Fitting a nanobody to a decapod lipid-recognition protein

How does a binder grip a surface that mixes greasy side chains with negative charges? This site on an MD-2-related lipid-recognition domain-containing protein from Decapoda sets aromatic rings, prolines and aliphatic groups among glutamates. A nanobody must cover the nonpolar parts without leaving polar groups cut off from both water and a partner.

Target sequence: MRGFFLVLLCWAAADASTLFQDCGSVGSDVELNVEGCTMPPCQLKRGEVVDVNFKFTSSKDSTGLEIEALANIGGIEFPWVGIDTNGCHYTSCPISAGSHVDWTLPVEILNEYPAISVVVTFKLVDDSGSSQACALLPATII

Starting nanobody: EVQLVESGGGLVQAGGSLRLSCVASGISLKNNILAWYRQPPGNERDWVALIHEENTLYADSVKGRFTVSRDNAKNTLYLQMNSLEPEDTATYYCWDMNNRIWGQGTLVTVSS

Predicted starting complex, target first:
Amino acid sequence: MRGFFLVLLCWAAADASTLFQDCGSVGSDVELNVEGCTMPPCQLKRGEVVDVNFKFTSSKDSTGLEIEALANIGGIEFPWVGIDTNGCHYTSCPISAGSHVDWTLPVEILNEYPAISVVVTFKLVDDSGSSQACALLPATII
Amino acid sequence: EVQLVESGGGLVQAGGSLRLSCVASGISLKNNILAWYRQPPGNERDWVALIHEENTLYADSVKGRFTVSRDNAKNTLYLQMNSLEPEDTATYYCWDMNNRIWGQGTLVTVSS
Repeated sequence: MRGFFLVLLCWAAADASTLFQDCGSVGSDVELNVEGCTMPPCQLKRGEVVDVNFKFTSSKDSTGLEIEALANIGGIEFPWVGIDTNGCHYTSCPISAGSHVDWTLPVEILNEYPAISVVVTFKLVDDSGSSQACALLPATII
Repeated sequence: EVQLVESGGGLVQAGGSLRLSCVASGISLKNNILAWYRQPPGNERDWVALIHEENTLYADSVKGRFTVSRDNAKNTLYLQMNSLEPEDTATYYCWDMNNRIWGQGTLVTVSS
């Protein structure tokens, strides 16, 4: 009995990247994977920790990466607090031009967050101030 | 010791106004995301307002009636509450999102 291709189709759901709007990535082959989300708006459940994964090919040498996360609510930007902004804790630094970076950050969704719709901006910023990866992601806090 | 202390609660008639204060000690409120919450009697704590720098956000139930602001020199968060209704009766709490610290609350009672 050959396990029918339905098992192989399940791998596609498990490996599917999260759809996002690029906001000026200078790195190439940028992929985003937000745990439990393929098609935005992503449902971010309060009281949980959600892994946010980026993969990209770096366009330059950089001594570090800094993480910037912003929440846009009705056109107003707020910082996403409570995350570790030192990207070198989650990948090896320094980063070489042309290297493949695979980077994952656990993000806590606080119980105290208001239950609202947001657009999240994730940026991985190199030592020159350029965003190697930049993603806009609609989400709903539930 | 790090503390947030609310004050300015009390009894007020419907249609009246109150101004709540939240004074921080041991931390600076500058650059932090700050919020007001309220807990009506017998109910869960609900979000009311949020402020970061000059940017503010309000729950629909209070929009246009309440104003959140702060005074960095006094390390104080404010909530100006106008056109109060009996449904606004609650214990009001301030919250510092960056430090995850709550105040102890101040009771607002709005009588008809």

Numbering runs sequentially along each chain, not by an antibody scheme. All structures and outcomes here come from computer prediction, and none is measured. Each variant is compared with the template, the best design so far. Changes are always in the binder.

Problem. Binder L57 in CDR2 rests on target I73, while R100 in CDR3 forms a salt bridge with target E108 and touches L110. What follows from L57H with R100A?

Solution. The variant ranks far worse and has no reliable pose. Histidine adds polarity at a greasy contact and alanine removes a charge, but their effects cannot be separated.

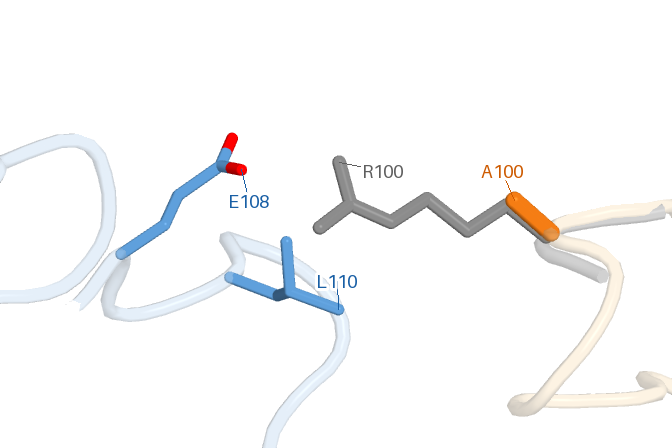
R100A near target E108 and L110, overlaid on the template's pose, with the old side chain gray, the new one orange and target residues blue. Each close-up shows one of several predicted models, with close polar atoms joined by dashes; the discussion ignores those that don't recur across predictions.

Problem. Binder L50 in CDR2 lies against target F78. How does L50Y fare?

Solution. It is expected to hurt, and the binder cannot be placed with confidence. Two rings can pack well together, but tyrosine may be too bulky for this space.

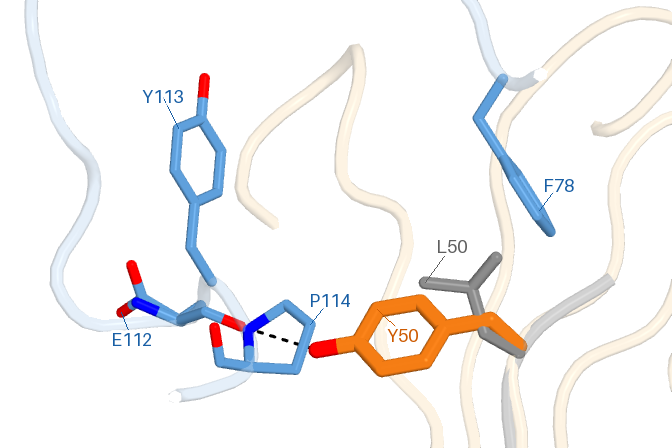
L50Y with target F78, E112, Y113 and P114.

Problem. Binder L50 contacts target F78, and M97 in CDR3 contacts target V81 and Y113. What do L50K and M97Y do together?

Solution. The pair is computed to be highly unfavorable, leaving the pose uncertain. Lysine may bury a charge, or tyrosine may not fit where flexible methionine does.

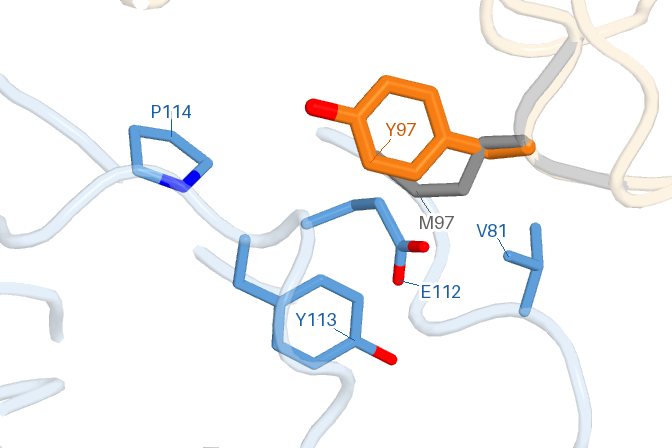
M97Y overlaid on the template's pose, with target V81, E112, Y113 and P114.

Problem. Binder I33 in CDR1 sits on target P79 and V81. What is the effect of I33V?

Solution. This variant ranks better and becomes the template. Valine keeps both contacts, while binder Y37 gains packing against target E112 and binder L57 reaches target F78. Shedding one carbon plausibly lets the surfaces settle closer.

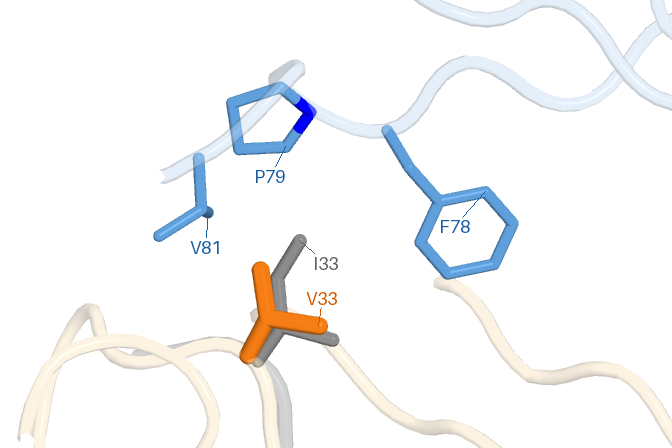
I33V with target F78, P79 and V81.

Problem. Binder N98 in CDR3 leans on target V81. How does N98A compare?

Solution. It is predicted to be very harmful. Alanine only grazes V81, so a nonpolar group is of little use if it falls short. The asparagine amide may also help shape the loop.

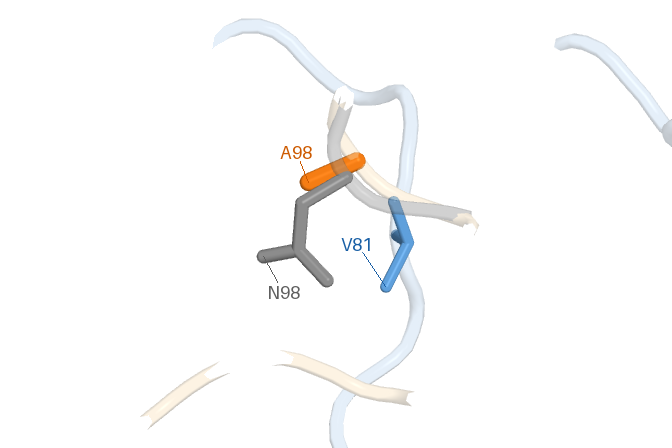
N98A beside target V81.

Problem. In CDR3, binder W95 lies against target E112 and N98 against target V81. What happens with W95K and N98W?

Solution. The variant ranks much worse, with no dependable pose. Lysine could in principle pair with the glutamate, but it gives up a broad ring, while tryptophan at 98 may crowd V81. Either change could be responsible.

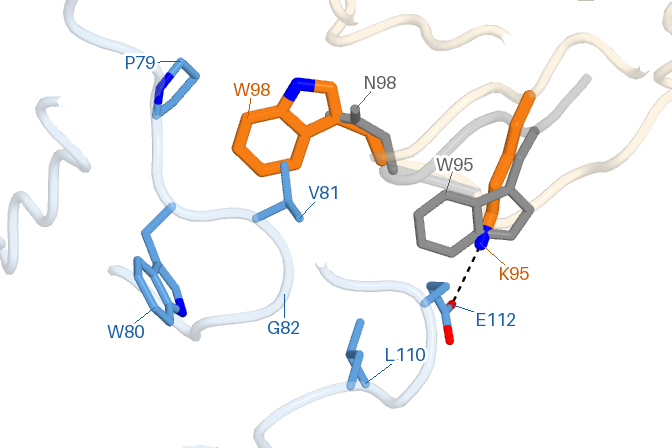
N98W and W95K with target P79, W80, V81, G82, L110 and E112.

Problem. Binder L57 now touches target I73 and F78. What does L57Y bring?

Solution. The change is predicted to be harmless, ranking about level with the template, and is not kept. Tyrosine touches the same residues, suggesting that there is room for a ring but little to gain from one.

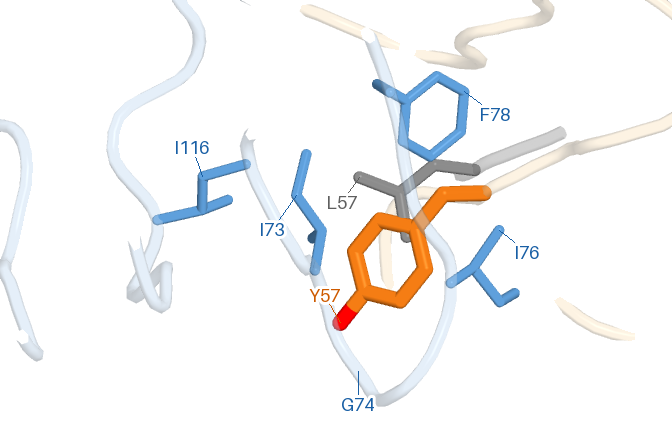
L57Y with target I73, G74, I76, F78 and I116.

Problem. Binder V33 covers target P79 and V81. How does V33Y rank?

Solution. Far worse, and no convincing pose emerges. Since valine outranks isoleucine here, the likely explanation is a tight space that cannot take a ring.

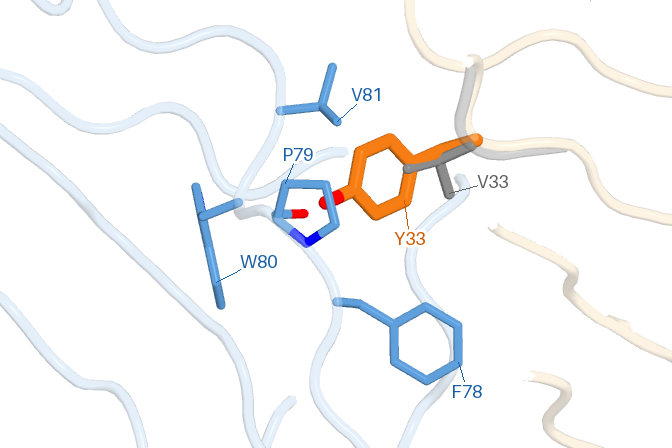
V33Y overlaid on the template's pose, with target F78, P79, W80 and V81.

Problem. Binder L50 and L57 both meet target F78, and L57 also meets I73. What comes of L50T with L57F?

Solution. Together they are expected to hurt, although the new residues keep the same partners. Because position 57 tolerates tyrosine, suspicion falls on the smaller, more polar threonine, but this variant does not isolate it.

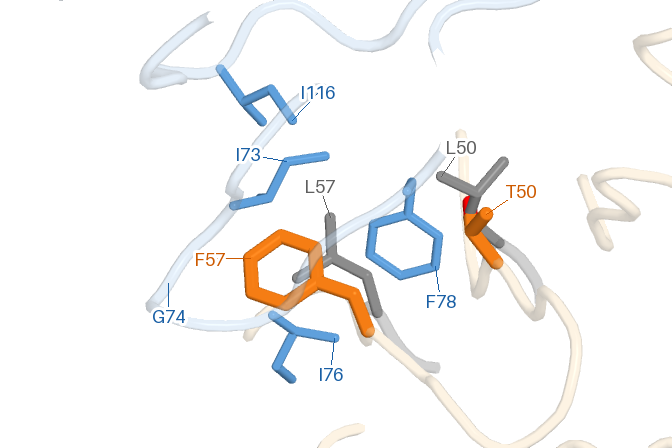
L57F and L50T with target I73, G74, I76, F78 and I116.

Problem. Binder L50 touches target F78, while R100 pairs with target E108 and rests on L110. What about L50V with R100K?

Solution. This combination ranks worse. Valine still meets F78 and binder W47 gains a contact with target I116, but lysine scarcely reaches E108 or L110. Keeping the charge does not keep the salt bridge, though the shorter side chain at 50 could equally explain the result.

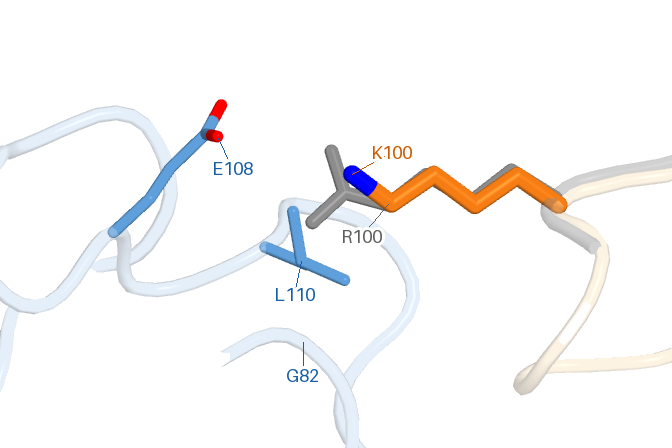
R100K with target G82, E108 and L110.

Problem. Binder N55 in CDR2 nestles against target I76 and F78 and hydrogen-bonds to the backbone of E77. Binder W95 touches target E112. How do N55Y and W95Y fare?

Solution. They are computed to be strongly unfavorable. Both tyrosines keep the packing partners, but the hydrogen bond disappears. That loss is a plausible cause, and the smaller ring at 95 may contribute.

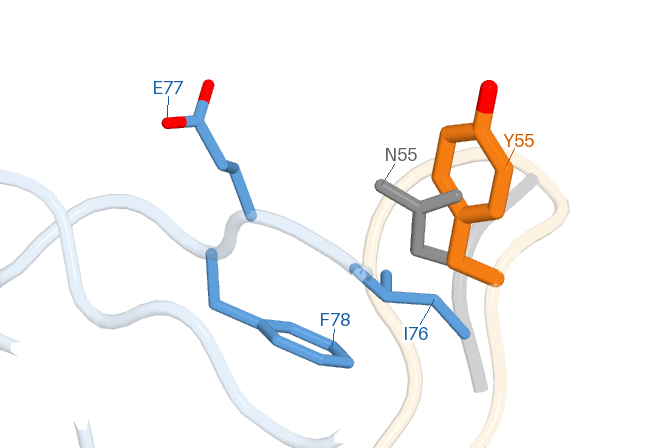
N55Y with target I76, E77 and F78.

Problem. Binder T56 in CDR2 only brushes target I76 and F78, and W95 lies on target E112. What results from T56L with W95R?

Solution. The pair is computed to be about neutral, so the template stands. Leucine remains marginal. Arginine keeps the packing on E112 and adds a salt bridge to it, while binder M97 loses touch with target V81. Gains and losses may cancel.

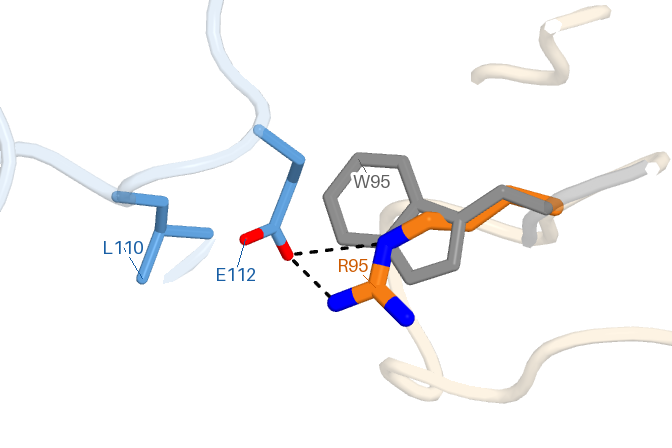
W95R with target L110 and E112.

Problem. Binder N55 contacts target I76 and F78 and bonds to the E77 backbone. What does N55H do?

Solution. It is predicted to be harmful. Like tyrosine, histidine keeps the packing and loses the hydrogen bond. With only one change made, this is firmer evidence that asparagine's short amide suits the backbone of this target strand.

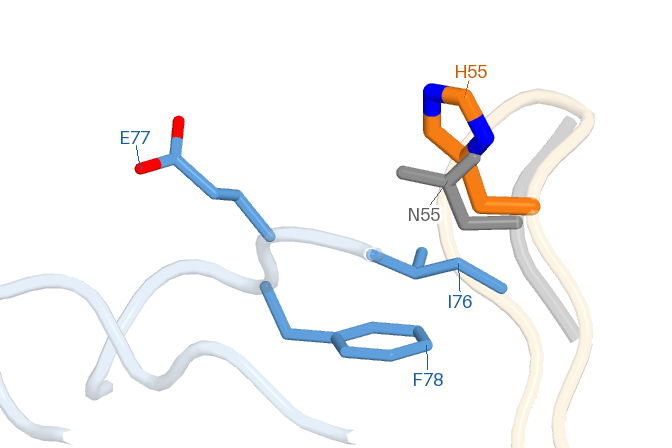
N55H with target I76, E77 and F78.

Problem. Binder R100 bridges to target E108 and touches L110. What is the outcome of R100P?

Solution. The variant ranks far worse. Proline makes no lasting contact with the target. It also restricts the backbone and removes an amide hydrogen, so a distorted CDR3 may matter more than the lost contacts.

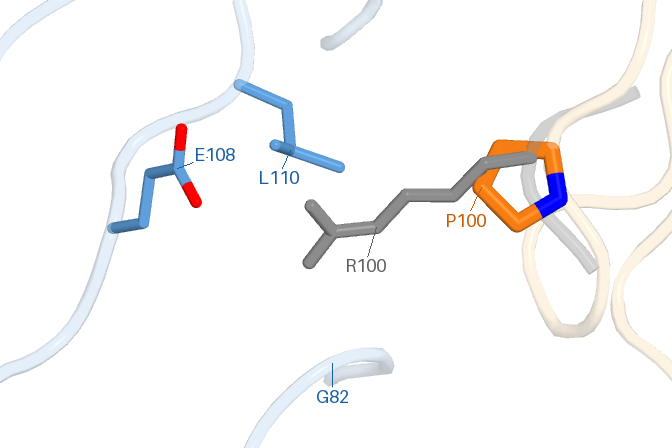
R100P with target G82, E108 and L110.

Problem. Binder L50 rests on target F78, and R100 engages target E108 and L110. How does L50I with R100D compare?

Solution. The pair is expected to help, and this variant becomes the template. Isoleucine touches target P114 as well as F78, while aspartate has no stable target contact. Binder W95 gains target Y113, and binder M97 loses target V81. Better packing at 50 is a reasonable guess, but neither change is tested alone. The salt bridge is evidently dispensable in this combination, which supports a backbone explanation for proline's result.

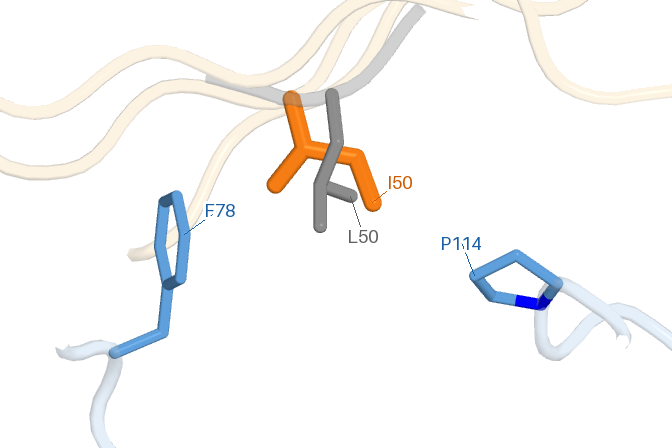
L50I with target F78 and P114.

The best design carries I33V, L50I and R100D. It ranks far better than the start, and its predicted interface is of moderate confidence.

Final nanobody: EVQLVESGGGLVQAGGSLRLSCVASGISLKNNVLAWYRQPPGNERDWVAIIHEENTLYADSVKGRFTVSRDNAKNTLYLQMNSLEPEDTATYYCWDMNNDIWGQGTLVTVSS

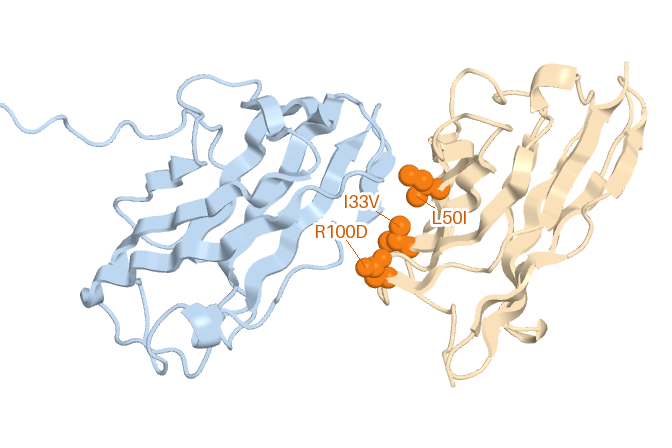
The whole final complex, with the target pale blue, the binder pale orange and side chains that differ from the start as orange spheres.

The predictions favor closely fitted nonpolar packing, supported by backbone hydrogen bonds. Target P79 and V81 suit a small valine at binder position 33. Target F78 is surrounded by binder I50, H52, N55 and L57. Position 50 does best with a medium aliphatic side chain, while 57 accepts leucine or tyrosine. Asparagine is preferred at 55, where it bonds to the target E77 backbone, and at 98, where it meets target V81.

Along the target loop from L110 to P114, binder W95 and M97 supply packing together with the framework aromatics Y37, W47 and W102, and Y37 also bonds to the E112 backbone. The framework residues are never varied, so their role is inferred from contacts alone.

The predictions argue against tyrosine at binder 33 or 50, rings at 55, alanine at 98 and proline at 100. Salt bridges to the target's glutamates appear optional, so the computed results favor attending to fit before charge.